# Fitting a helical minibinder to a HigB family toxin

A phenylalanine on a β-strand lends its aromatic ring to a binding site that also holds arginines, threonines and a tyrosine. The site belongs to the target, a HigB family toxin of a type II toxin-antitoxin system from Deinococcus.

Target sequence: MGQRAAVSCRVFISSLPFMRSSHRLSRAMNVITSATLRRVQDEYPDAADALEDWHTIVRRTTFGTFADIRDTFATASWVGPDYVIFNIRGNHYRLITRVNFPYQSFFLKHFLTHADYDHWQP

Starting minibinder, 70 residues: QPPSPEQYKEDVEEFAEGVEEADEEFGEDSEEFQRLFQRFEELKEQGASADAIFAVLLQLNNLAEELEAQ

Nothing here is measured at the bench: the structures are computed, and each outcome is judged from the predicted interface. Every mutant is made from the best design so far, and its swaps are carried forward only if it ranks better.

## A22D

Ala22, on the binder's first helix, only grazes the target's Ala35. With aspartate here the mutant ranks better, and the swap is kept. The binder shifts, and Asp22 forms a hydrogen bond to the target's Ser34 and a salt bridge to its Arg38. The gain probably comes from bringing an acid to a basic patch.

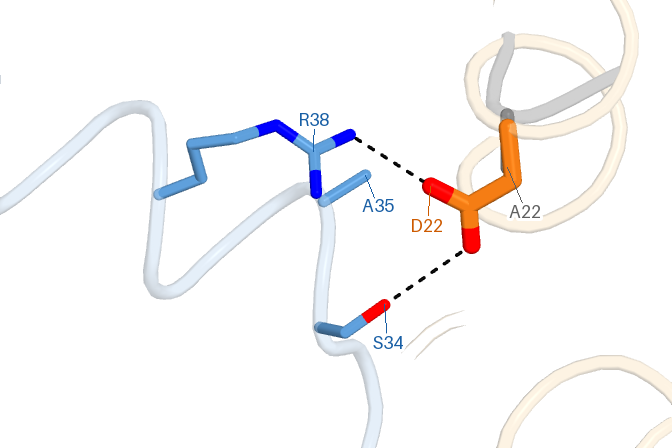
A22D near the target's Ser34, Ala35 and Arg38 (blue), with the old side chain gray, the new one orange and the old binder laid onto the new pose. Only one of the repeated predictions is pictured each time, with dashes for its possible hydrogen bonds; a bond that most other predictions lack is treated as absent in the text.

## D11S

The binder's Asp11 rests against the target's Phe107 and pairs with its Lys109. Serine is predicted to impair binding. It keeps the Phe107 contact and hydrogen-bonds to the target's Asn100 in a shifted pose, but this apparently cannot replace the salt bridge.

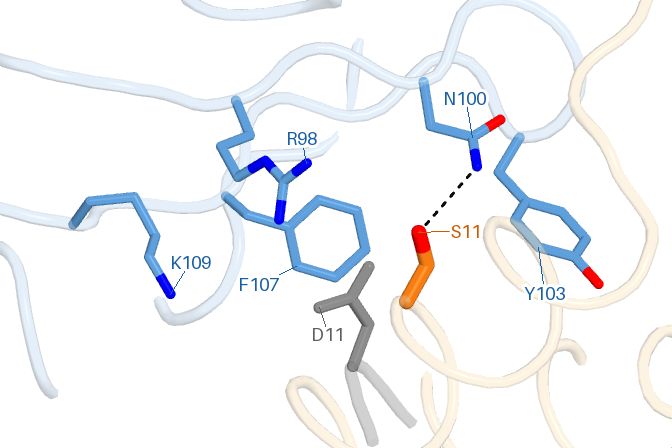
D11S with the target's Arg98, Asn100, Tyr103, Phe107 and Lys109.

## F54R

Phe54, on the binder's third helix, nestles among the target's Ile32, Tyr103 and Phe107. The arginine mutant ranks worse. Only the Tyr103 contact survives, which suggests that a flexible, charged chain is a poor substitute for a ring on this nonpolar surface.

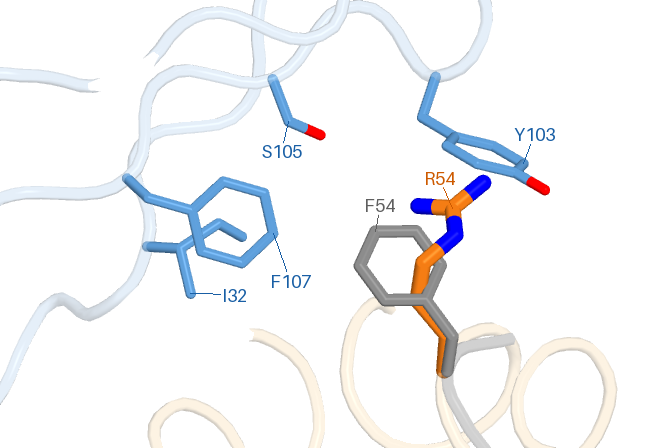
F54R with the target's Ile32, Tyr103, Ser105 and Phe107.

## F15W

In the first helix, the binder's Phe15 lies against the target's Ile32 and Thr33. Enlarging it to tryptophan is predicted to impair binding. The indole also reaches the target's Phe107, but the binder moves, its Asp22 losing Ser34 and Arg38 and its Phe54 leaving Ile32. The extra bulk seems to cost more elsewhere than it gains locally.

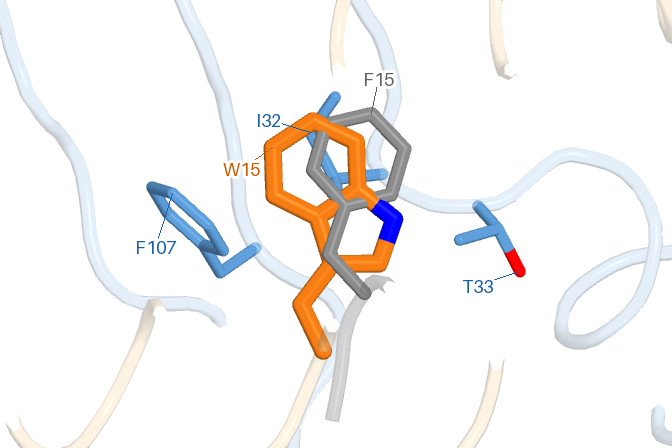
F15W with the target's Ile32, Thr33 and Phe107.

## Y8N

Tyr8, early in the binder's first helix, leans on the target's Tyr103 and hydrogen-bonds to it. With asparagine the design ranks far worse. No reliable pose emerges, so it is only an inference that the short amide cannot replace the contact between rings.

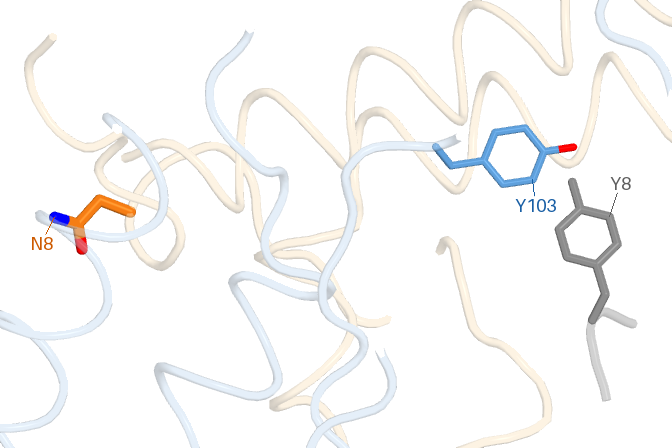
Y8N near the target's Tyr103, with the mutant laid onto the earlier pose.

## F15Y and L58Q

The binder's Phe15 touches the target's Ile32 and Thr33, while Leu58 on the third helix touches the target's Asn30. Tyrosine and glutamine together are predicted to impair binding severely. The binder can no longer be placed with confidence. Both swaps add polarity to the interface, but their effects cannot be separated here.

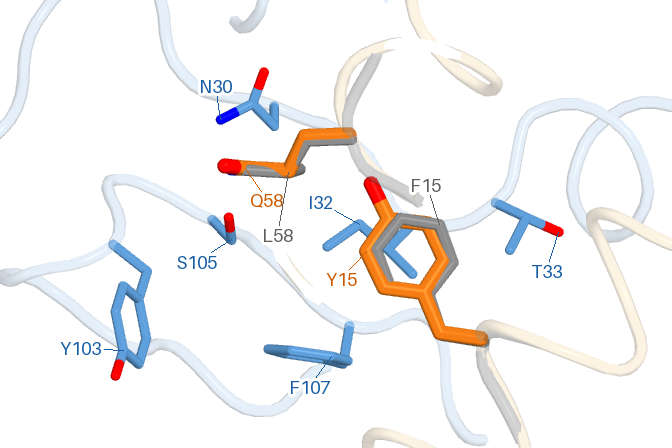
F15Y and L58Q laid onto the earlier pose, near target residues including Asn30, Ile32, Thr33 and Phe107.

## E65M

Glu65, late in the binder's third helix, touches and hydrogen-bonds to the target's His55 and pairs with its Arg59. Methionine ranks worse. It lies against the target's Ser34 and His55 without those polar bonds, whose loss is the likely cost.

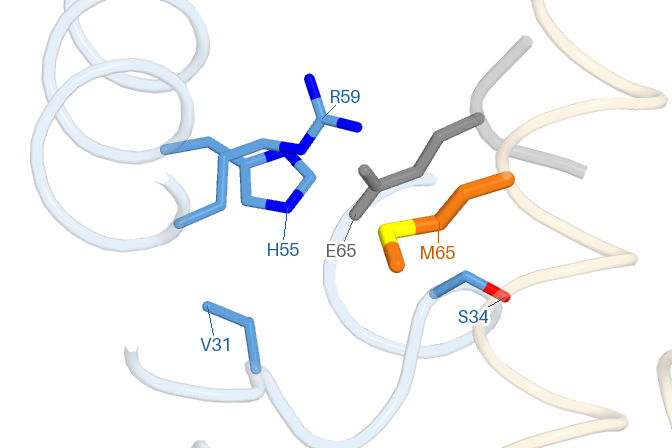
E65M with the target's Val31, Ser34, His55 and Arg59.

## G18Y

Gly18, in the binder's first helix, scarcely reaches the target's Thr33 and Ala35. Tyrosine is predicted to improve binding and joins Asp22 in the best design so far. Its ring meets the target's Ile32, Thr33, Thr36 and Leu108, and it hydrogen-bonds to the Leu108 backbone. Filling vacant space with an anchored ring apparently outweighs the shift that takes Asp22 away from Ser34 and Arg38.

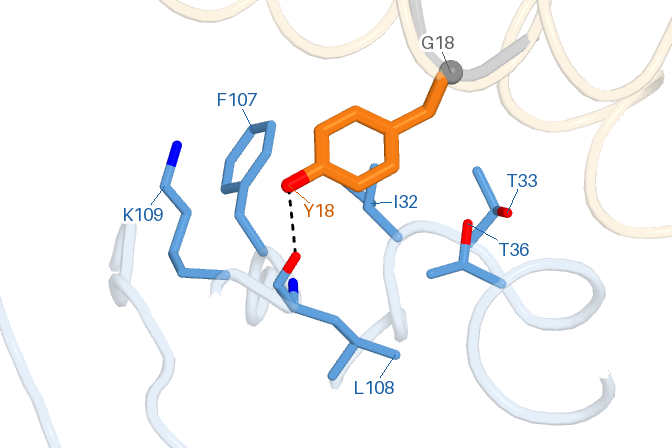
G18Y near target residues including Ile32, Thr33, Thr36 and Leu108, with the old binder laid onto the new pose.

## E21V

One turn along, the binder's Glu21 lies against the target's Arg39 and forms a salt bridge with it. The valine mutant ranks worse. Short and uncharged, valine hardly reaches the arginine, and the missing ion pair plausibly explains the decline.

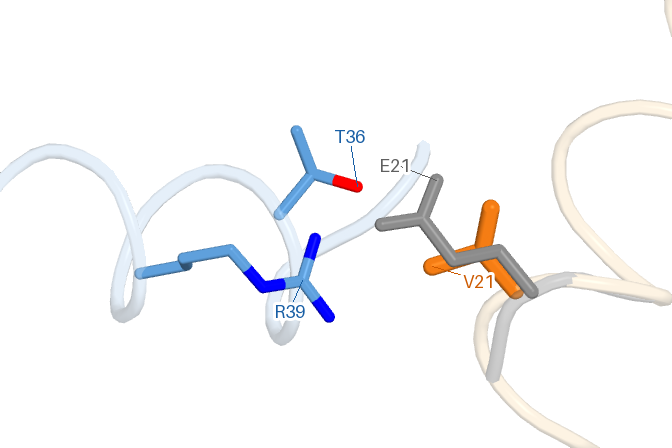
E21V near the target's Thr36 and Arg39, with the old binder laid onto the new pose.

## E21Q and D22L

The binder's Glu21 and Asp22 now both pair with the target's Arg39, and Asp22 also hydrogen-bonds to its Thr33. Replacing them with glutamine and leucine is predicted to impair binding. Neither newcomer holds a lasting contact, and the binder adopts a different pose. The acids probably help to position this helix, though their shares are unresolved.

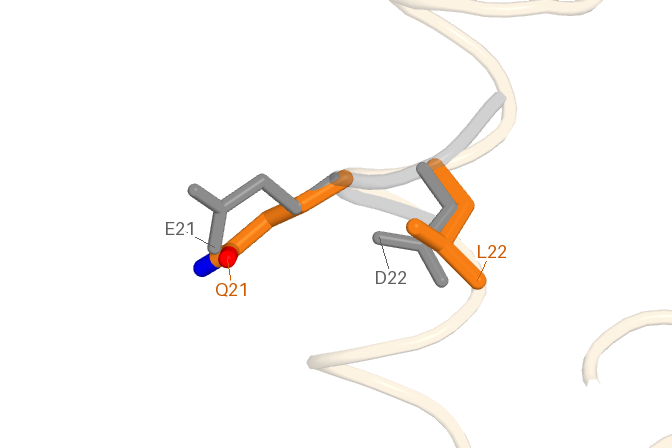
E21Q and D22L, with the old binder laid onto the new pose and no target residue close enough to draw.

## L67P

Leu67, near the end of the binder's third helix, makes no persistent contact with the target. Proline here ranks far worse. It makes none either, yet the pose shifts and the binder's Glu21 loses the target's Arg39. Proline lacks the amide hydrogen that a helix needs, so the harm may pass through the binder's own structure.

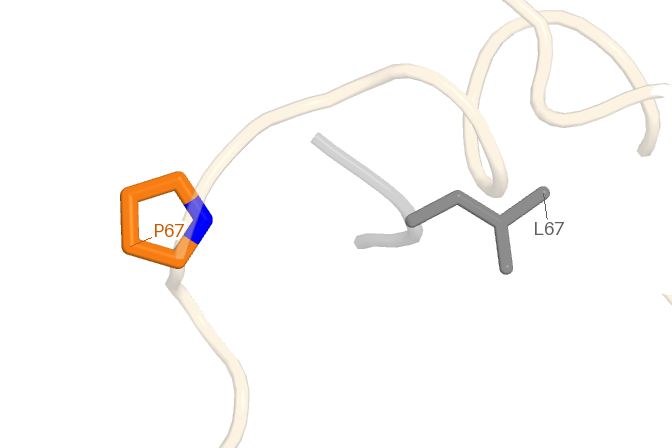
L67P, with the old binder laid onto the new pose and no target residue within drawing range.

## Y18H and E31P

The binder's Tyr18 spans the target's Ile32, Thr33, Thr36 and Leu108, whereas Glu31 on the second helix has no stable partner on the target. With histidine and proline in their respective places, the mutant ranks worse. His18 touches only Thr33 and lacks the bond to the Leu108 backbone. The smaller ring, a helix disturbed by proline, or both could be responsible.

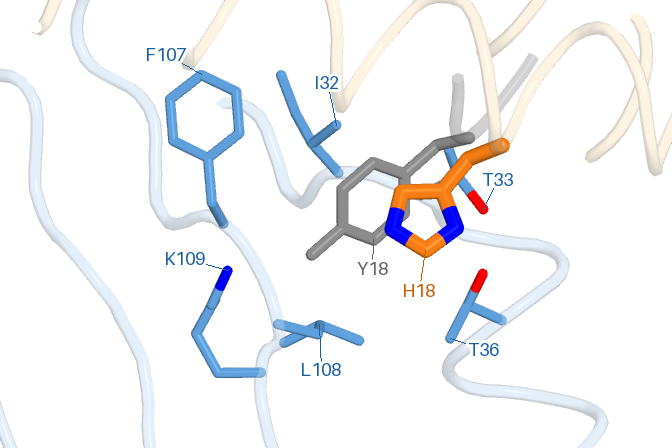
Y18H with target residues including Ile32, Thr33, Thr36 and Leu108.

## P3A and F15Y

Pro3, in the binder's opening loop, touches the target's Pro102, and Phe15 still sits on the target's Ile32 and Thr33. Alanine and tyrosine together are predicted to improve binding greatly, and both are kept. Ala3 has no regular contact, while Tyr15 settles on the target's Phe107. In the shifted pose the binder's Tyr18 also reaches Phe107, and its Asp51 gains a backbone hydrogen bond to the target's Tyr103.

The gain may reflect better seating of the whole binder, but neither swap is tested alone. Since F15Y also appears in the poorly ranked pair with L58Q, that earlier result may stem from the glutamine or from the different background.

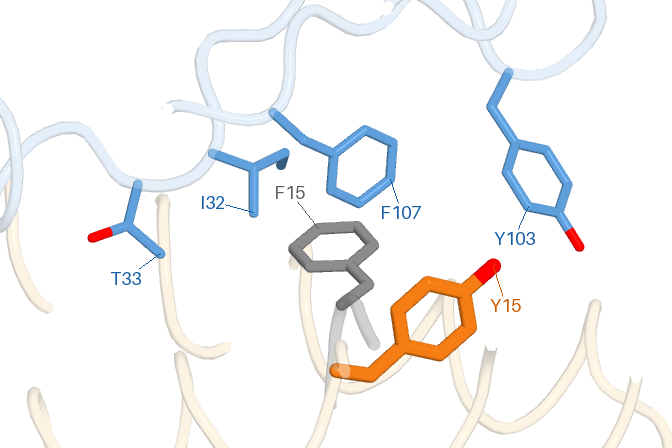
F15Y with the target's Ile32, Thr33, Tyr103 and Phe107.

## A50D

Ala50, on the binder's third helix, just brushes the target's Tyr103. The aspartate mutant ranks far worse. There is no trustworthy pose to inspect, but a carboxylate may be hard to accommodate beside that ring and the binder's own Asp51.

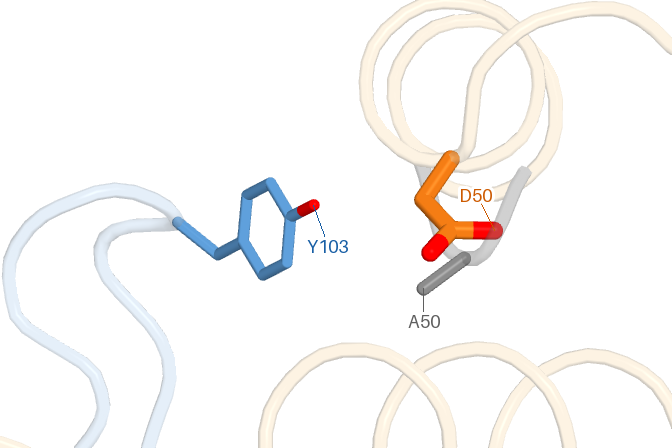
A50D with the target's Tyr103.

## E65Y

In the best design so far, Glu65 touches the target's Ser34 and pairs with its Arg59. Tyrosine is predicted to impair binding sharply. It meets the target's Ser34 and His55 and hydrogen-bonds to its Val31 backbone, but the Arg59 pairing is gone, and the binder's Asp22 and Glu25 lose their bridges to Arg39. As with methionine, neutral contacts seem unable to make up for the charge.

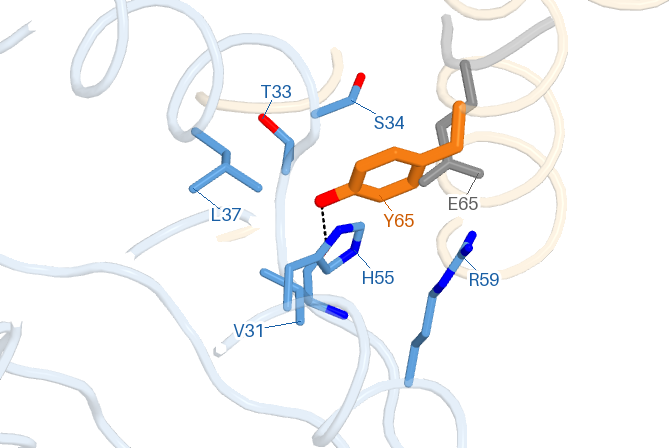
E65Y with target residues including Val31, Ser34, His55 and Arg59.

## Y15F and V56I

The binder's Tyr15 rests on the target's Phe107, while Val56 on the third helix has no consistent target contact. Swapping in phenylalanine and isoleucine gives a design that ranks far worse. Phe15 returns to the target's Ile32 and Thr33, and the binder's Tyr18 leaves Phe107. This reversal hints that the Tyr15 hydroxyl matters, although Ile56 may also alter the binder's internal packing.

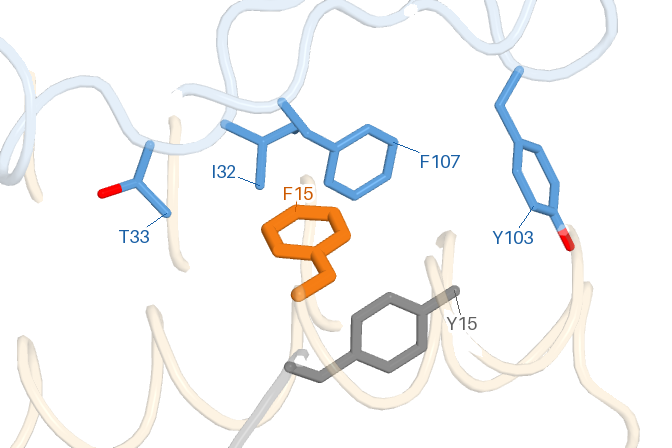
Y15F with the target's Ile32, Thr33, Tyr103 and Phe107.

## E14K

Glu14, on the binder's first helix, forms a salt bridge with the target's Lys109. Reversing its charge with lysine is predicted to impair binding heavily. The bridge disappears and Lys14 sits near the target's Arg98, so repulsion probably replaces attraction.

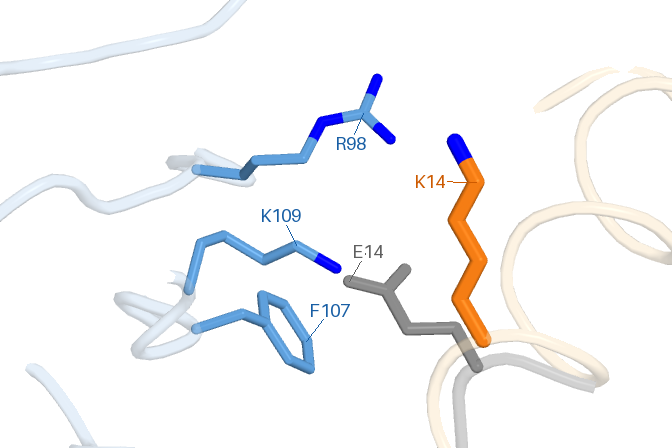
E14K with the target's Arg98, Phe107 and Lys109.

## P3A, F15Y, G18Y and A22D together

The best design overall carries these four swaps. It ranks far better than the starting design, and its interface is predicted with confidence.

Final sequence: QPASPEQYKEDVEEYAEYVEEDDEEFGEDSEEFQRLFQRFEELKEQGASADAIFAVLLQLNNLAEELEAQ

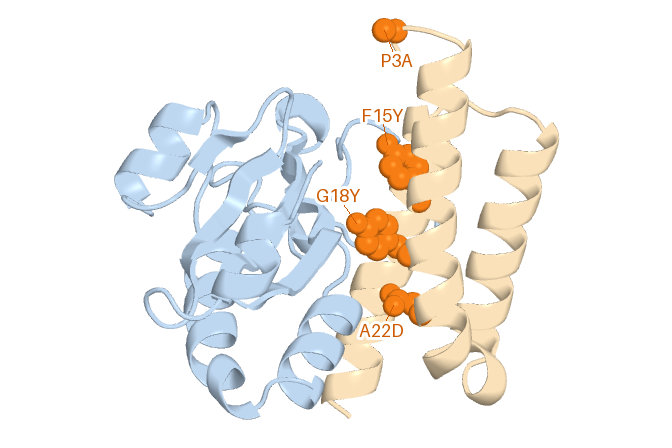
The final complex, with the target pale blue, the binder pale orange and the side chains that differ from the start as orange spheres.

The predictions favor aromatic rings over the target's Ile32 and Phe107. The binder's Phe54 covers both, and its Tyr18 touches both while bonding to the target's Leu108 backbone. Tyr15 adds to the cover of Phe107, though its support comes only from paired swaps.

Around these rings, the predictions favor acids facing the target's bases: binder Glu14 against Lys109, Glu21 and Asp22 against Arg39, and Glu65 against Arg59. The binder's Glu25 and Glu68 also pair with the target's Arg38 but are untested.

They disfavor removing or reversing the tested acids, including Asp11, and giving the binder asparagine at position 8, tryptophan at 15, aspartate at 50, arginine at 54 or proline in its third helix. New local contacts appear to help only when the rest of the binder stays well seated.